# Substitutions in a minibinder against an anti-sigma factor antagonist

The target is an anti-sigma factor antagonist from a Bacteroidales bacterium.

Target sequence: MFQISVTQKENPLIIKLSGRLDALTATDFNASVKEQLAGNANCPVFDVENLDYISSAGLRVFLLFINDYEEVNKKIGIIAPNEMVTEVFEISGIKDFVLVFDSVKEAVTFFSV

Starting binder: QTRAEVIIEQALVATAWLVNRGELSRAAETFRKLQRRVARDPDWLAAYRALRGDPEWGELIEEFERLVEEAEGQ

This is the structural model for those sequences.
């Protein structure tokens, strides 16, 4: 079952994703993230430690967020991608457009400075 | 749908995204990386061929094959 939760509201904003991000869930993902970003100037960091699967539909949503934050000179973050998600990011070239962290602690430290 | 098919589809989506941004050199590099991965693994080659036969994915693959050929011929 795909789940979205905000685990940290700021410094940085962390949104945890669990399960499968696919054509069935991508629209709900997009809507939920936009709701969390409404009135919030923070650039999101996605904790994907429990994300088992991402499809092309899910990737398209990430690409939209990448474009949006590039307009304000910010990069979205990704925490703890598993081997499958890592291979997707590597082959697709997405890793050059995002910040990748091994842990929540690493991400928090990065945004503290 | 196999894991290889899923990842190939995503590489195609990202390549198209780069083309739409005007980043043709980076798009060609992304597609070449995919082709190198496909060449190393029979399951990936089978997935690539299956997608190449698809009406929509196949059109993108042919477009990007030409993109890489043009980049290499320059």
């Amino acid at each position: 079952m795909f789940q979205i939760s905000v685990t940290q509201k700021e410094n940085p904003l962390i949104i945890k994703l669990s399960g499968r991000l696919d054509a069935l869930t991508a629209t709900d993902f997009n809507a939920s993230v936009k709701e969390q970003l409404a009135g919030n100037a923070n650039c999101p960091v996605f904790d994907v430690e429990n994300l088992d699967y991402i499809s092309s539909a899910g990737l398209r949503v990430f690409l939209l967020f990448i474009n949006d934050y590039e307009e304000v000179n910010k990069k979205i973050g990704i925490i703890a991608p598993n081997e499958m998600v890592t291979e997707v990011f590597e082959i697709s070239g997405i890793k050059d457009f995002v910040l990748v962290f091994d842990s929540v602690k690493e991400a928090v430290t990065f945004f503290s400075v | 749908q196999t894991r290889a098919e899923v990842i190939i589809e995503q590489a195609l989506v990202a390549t198209a995204w780069l083309v739409n941004r005007g980043e043709l050199s980076r798009a060609a590099e992304t597609f070449r990386k995919l082709q190198r991965r496909v060449a190393r693994d029979p399951d990936w080659l089978a997935a690539y061929r299956a997608l190449r036969g698809d009406p929509e994915w196949g059109e993108l693959i042919e477009e990007f094959e030409r993109l890489v050929e043009e980049a290499e011929g320059q």

Every structure and every effect on binding described here is a computational prediction, not a measurement.

## Helix 2 and the edges of the interface

The first candidate makes two substitutions in the binder's helix 2, R26Y and L34A. R26 forms a salt bridge with target D96 and rests against target F97, while L34 touches target I91. The predicted effect is negative, so the starting design remains the parent, the best design so far. Y26 still reaches F97 and A34 still reaches I91, but the salt bridge is gone. Either that loss or the smaller side chain at 34 could be responsible.

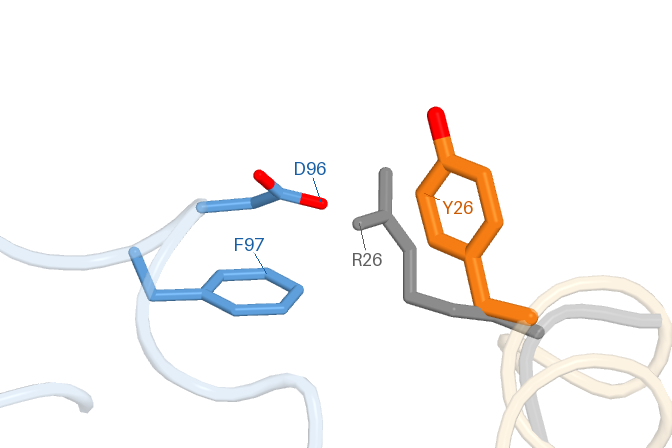
R26Y beside target D96 and F97, with the old side chain in gray, the new one in orange and target residues in blue. Dashes in these pictures mark polar contacts in a single prediction; only those that persist from model to model count as bonds in the text.

Next, A11E is paired with K33R. A11, on helix 1, only grazes target I91 and S92; K33 hydrogen-bonds to the backbone of target E90 and leans on I91. The predicted effect is strongly negative. R33 loses the hydrogen bond, and E11 sets a charge against the nonpolar I91, both plausible costs.

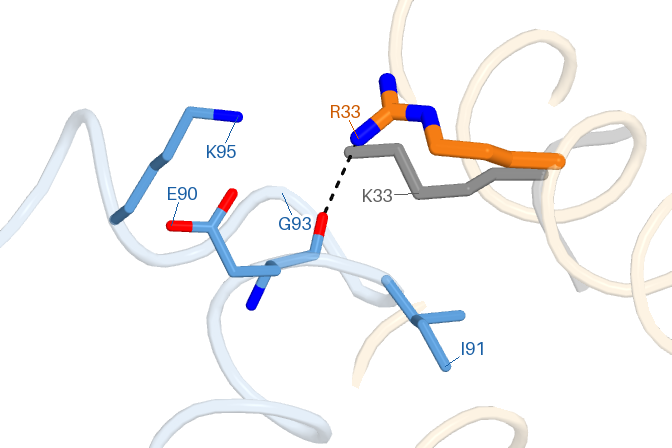
K33R with target E90, I91, G93 and K95.

E23K reverses the charge of a binder loop residue that just brushes target F97. Its predicted effect is negative. K23 makes no lasting contact with the target, and the contacts leave this result unexplained.

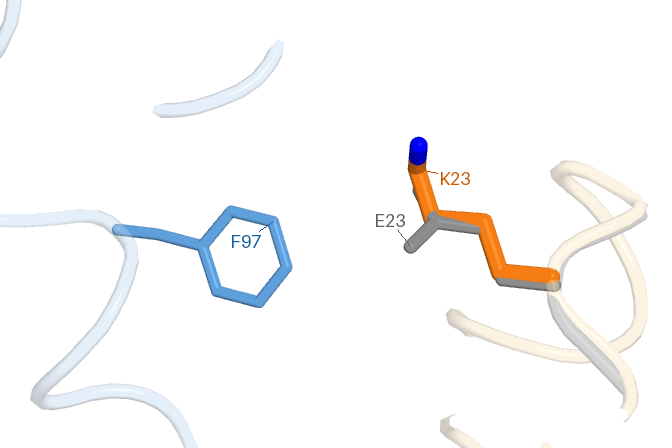
E23K near target F97.

Q1I alters the binder's N-terminus, which skims target Y53, while R26N replaces the partner of target D96 and F97. Again the predicted effect is negative. Neither new residue holds on to the target. R26 has more to lose, though its contribution is not isolated.

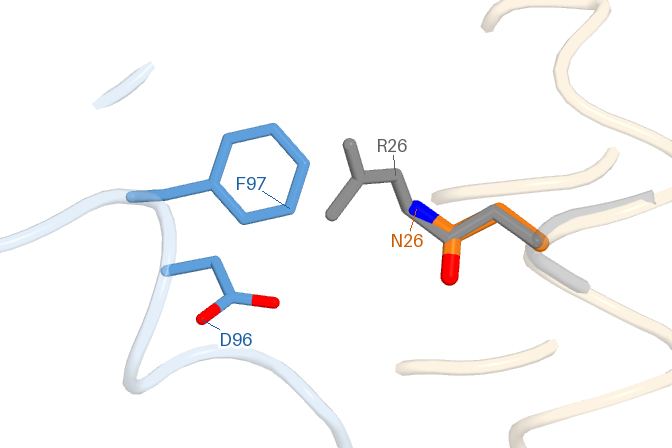
R26N with target D96 and F97.

## Along helix 1

R3Q and W17Y change opposite ends of helix 1. R3 lies against target M84 and forms a salt bridge with target E87. W17 spreads over target L63, I66, N67 and F97 and hydrogen-bonds to N67. The predicted effect is severely negative, and the binder can no longer be placed reliably, so there are no new contacts to interpret.

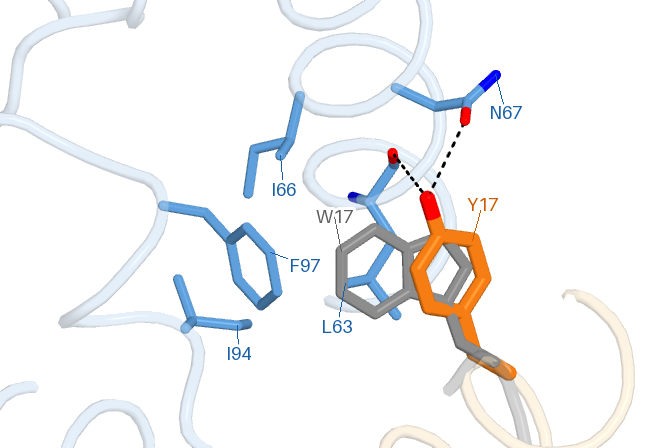
W17Y among target L63, I66, N67, I94 and F97.

Another candidate combines R3Y, at the contact with target M84 and E87, with A11K, at the fringe of target I91 and S92. This gives a large negative predicted effect. Y3 hydrogen-bonds to E87 and K11 to the backbone of I91, yet binder I7 loses touch with target E87 and V88. A long side chain at 11 may push the helix out of place, although R3Y could also contribute.

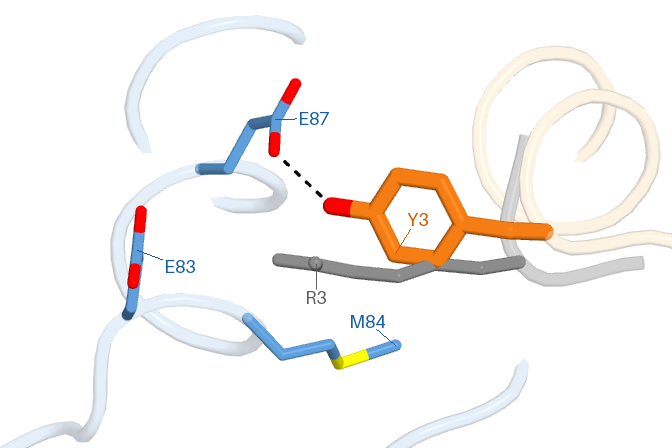
R3Y with target E83, M84 and E87.

W17Y returns, again altering the contact with target L63, I66, N67 and F97, now alongside R3K, which keeps a positive charge at the position facing target E87. The predicted effect is sharply negative, with the binding mode once more uncertain. The shared W17Y is the natural suspect, since tyrosine covers less nonpolar surface than tryptophan, but it is never tested without a change at 3.

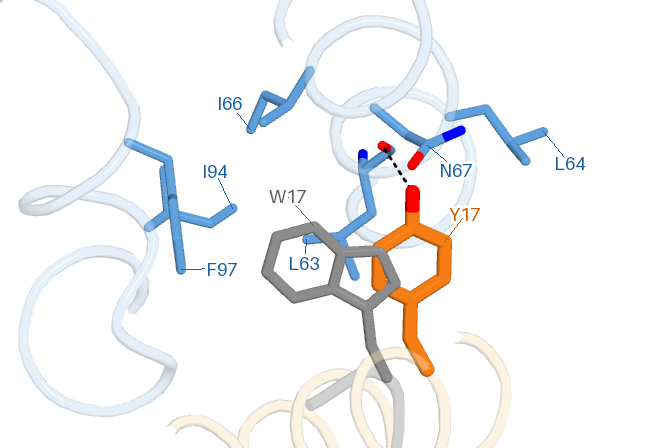
W17Y surrounded by target L63, L64, I66, N67, I94 and F97.

I7K puts a charge in place of an isoleucine that sits against target E87, V88 and I91. The predicted effect comes out negative. K7 gains a salt bridge with E87, but binder R3 loses its own, and position 7 no longer touches V88. The design seems to swap one ion pair for another while giving up hydrophobic contact.

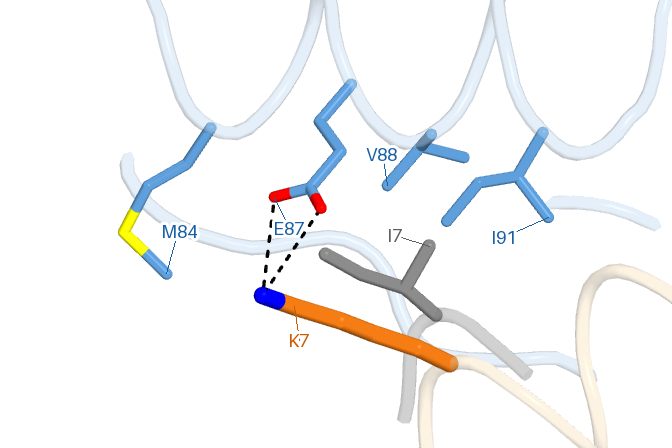
I7K with target M84, E87, V88 and I91.

I7F and L18F bring two aromatic rings to helix 1, where I7 meets target E87, V88 and I91 and L18 meets target F97. The predicted effect is positive, and this candidate becomes the parent. F7 trades I91 for target M84, F18 adds target G93, and binder W17 now reaches target I94. Broader nonpolar coverage probably outweighs the losses, which include the salt bridge from R3 to E87. Neither substitution can be credited alone.

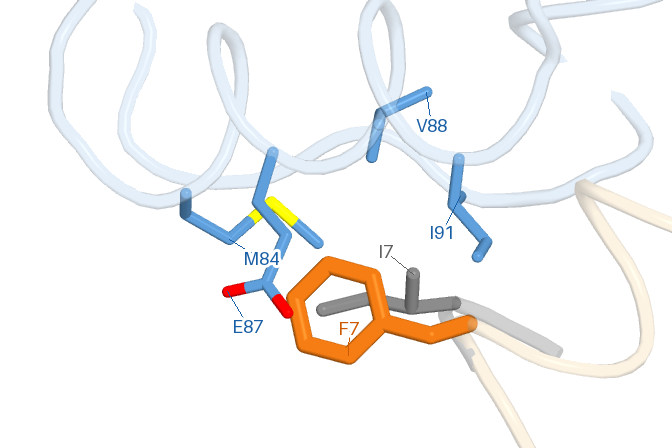
I7F with target M84, E87, V88 and I91.

On the new parent, F7Y adds a hydroxyl to the ring covering target M84, E87 and V88. R21Y accompanies it, replacing an arginine that hydrogen-bonds to target N67 and pairs with target E70. Together they have a strongly negative predicted effect. Y7 keeps the same neighbours, whereas Y21 merely rests on N67. Losing the polar bonds at 21 is a likely cause, though the hydroxyl at 7 may also be costly.

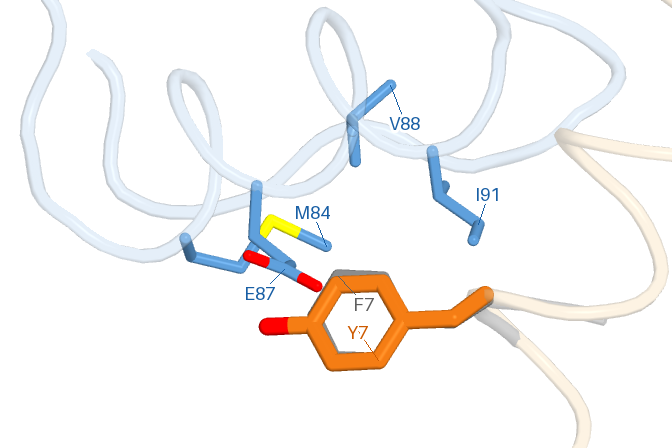
F7Y with target M84, E87, V88 and I91.

F7N and R26D replace the ring on target M84, E87 and V88 and the arginine at target D96 and F97. Here the predicted effect is negative. N7 hardly reaches the target and D26 has no stable contact, although binder R3 regains its salt bridge. Lost packing and an acid near D96 could both matter.

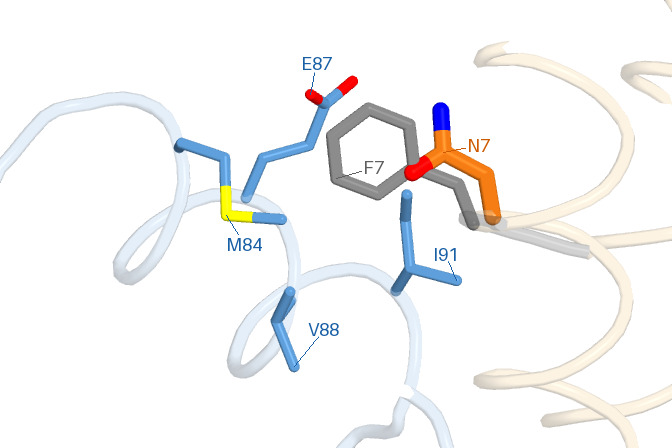
F7N with target M84, E87, V88 and I91.

## The middle of helix 1 and the flanking contacts

Q10A shortens a glutamine that hydrogen-bonds to the backbone of target I54 and S55 and presses against target S55, S56, L59 and V88. The predicted effect is positive, and Q10A joins I7F and L18F in the parent. A10 makes only glancing contacts, but binder A11 now settles against target I91 and binder V13 against target S56. Removing bulk may let the helix seat better, which seems to be worth more than the hydrogen bonds.

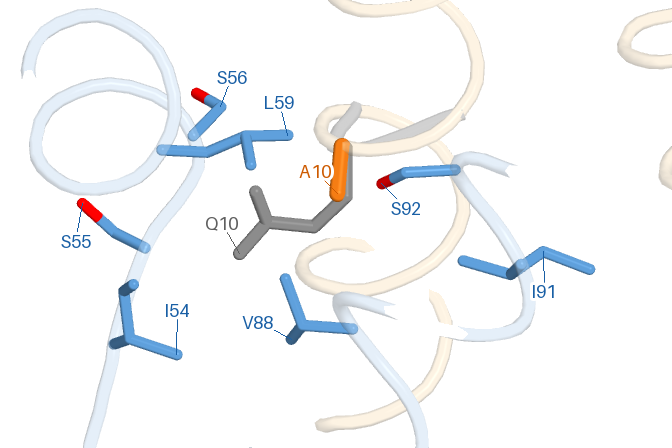
Q10A with target I54, S55, S56, L59, V88, I91 and S92.

F7M offers a flexible side chain in place of the ring on target M84, E87 and V88. The predicted effect is essentially neutral, and the parent keeps F7. M7 preserves those contacts and adds target I91, suggesting that the site accepts a sizeable hydrophobic group whether or not it is aromatic.

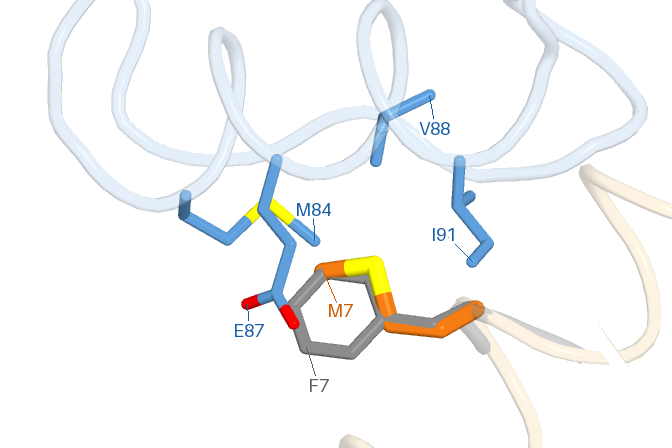
F7M with target M84, E87, V88 and I91.

A10R places a long, charged side chain where alanine lightly touches target S56, L59, V88, I91 and S92. The predicted effect is heavily negative. R10 hydrogen-bonds to target Y53, S56 and the I54 backbone, but binder R3, V6 and V13 lose their contacts with target M84, Y53 and S56, respectively. Making room for arginine appears to disturb its neighbours.

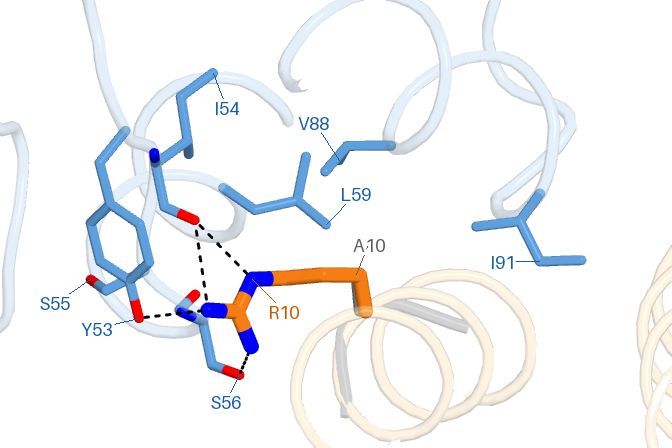
A10R with target Y53, I54, S55, S56, L59, V88 and I91.

A10L puts a nonpolar side chain at the same lightly touching position. Its predicted effect is also strongly negative. L10 fits against target S55, S56, L59 and V88, while binder A11 leaves target I91 and binder K33 loses the parent's salt bridge to target E90. Since leucine is uncharged, size is the likelier problem.

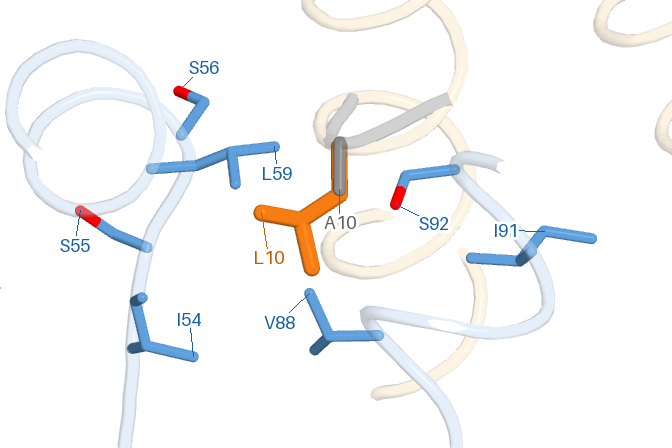
A10L with target I54, S55, S56, L59, V88, I91 and S92.

On helix 3, W44F shrinks a ring that touches target I91 in this parent. The predicted effect is negligible, and W44 stays. F44 maintains the contact, so the smaller ring seems sufficient.

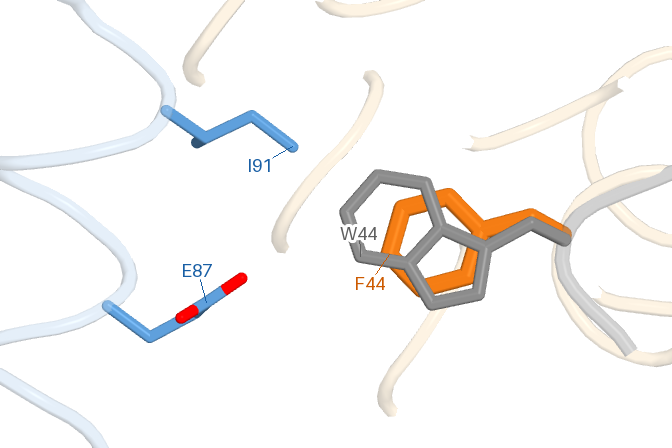
W44F with target E87 and I91.

A14E replaces a helix 1 alanine lying against target S92. A large negative effect is predicted. E14 hydrogen-bonds to S92 but also lodges beside target L59 and I94, and binder K33 loses its salt bridge. One hydrogen bond is probably poor payment for crowding a carboxylate among hydrophobic side chains.

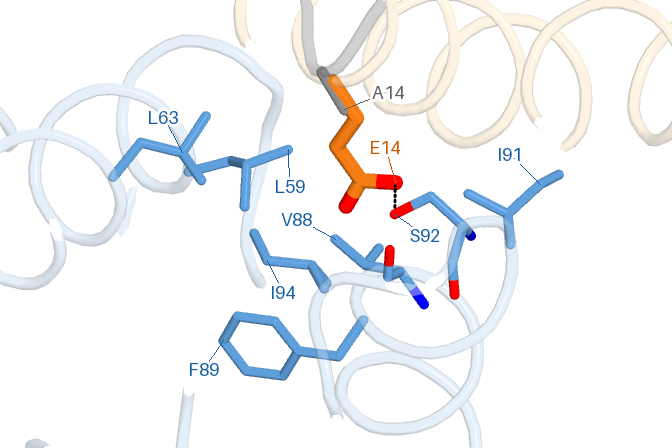
A14E with target L59, L63, V88, F89, I91, S92 and I94.

A10F introduces a ring where the alanine skims target S56, L59, V88, I91 and S92. The predicted effect is negative by a wide margin. F10 contacts target I54, S55, S56, L59, M84 and V88, yet binder A11 and K33 suffer the same losses as with leucine. The added bulk again seems to hold the binder off the surface.

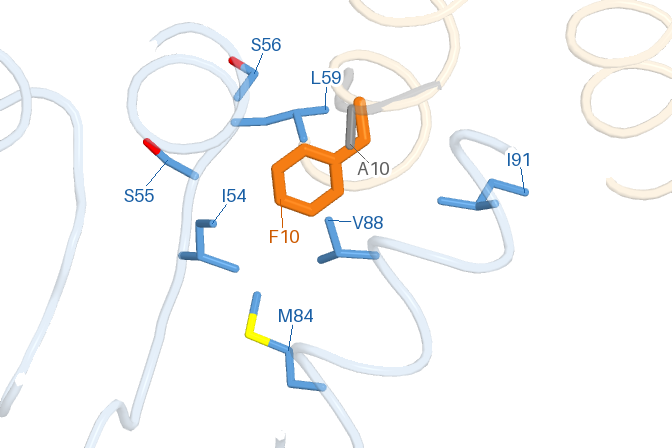
A10F with target I54, S55, S56, L59, M84, V88 and I91.

## What the target asks of a binder

The best design carries I7F, Q10A and L18F. Its predicted effect relative to the start is strongly positive, and its interface is modelled with confidence.

Final binder: QTRAEVFIEAALVATAWFVNRGELSRAAETFRKLQRRVARDPDWLAAYRALRGDPEWGELIEEFERLVEEAEGQ

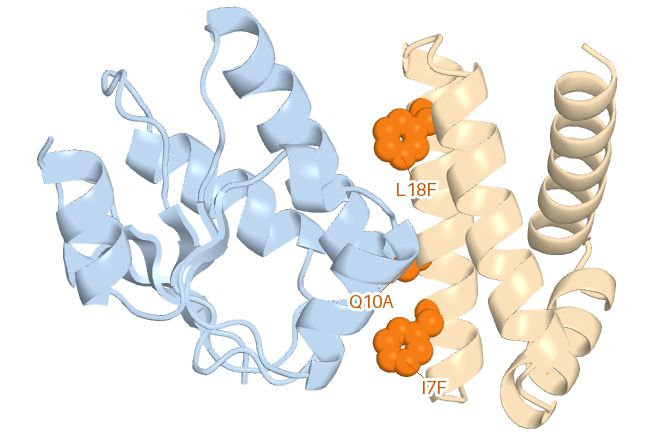
The final complex, with the target in pale blue, the binder in pale orange and the side chains that differ from the start as orange spheres.

The predictions favor a helix 1 with small residues in the middle and large hydrophobic ones on either side. Binder position 7 suits phenylalanine or methionine against target M84, E87 and V88. W17 covers the patch around target L63, I66, I94 and F97, with F18 beside it on F97. Between these anchors, alanine is preferred to every larger residue tried at 10 and to glutamate at 14. It also looks safest at 11, on evidence from paired substitutions.

Around this core, the favored design keeps binder R21 at target N67 and E70, K33 at target E90 and R26 at target F97, though these are only tested in pairs. Binder R37 pairs with target E87 but is never varied, and position 44 accepts either tryptophan or phenylalanine.

The predictions argue against bulk at 10, lysine at 7 or 23, glutamate at 14 and, less certainly, tyrosine at 17. On this target, an added hydrogen bond or salt bridge is not expected to help if it comes at the cost of the helix's close fit.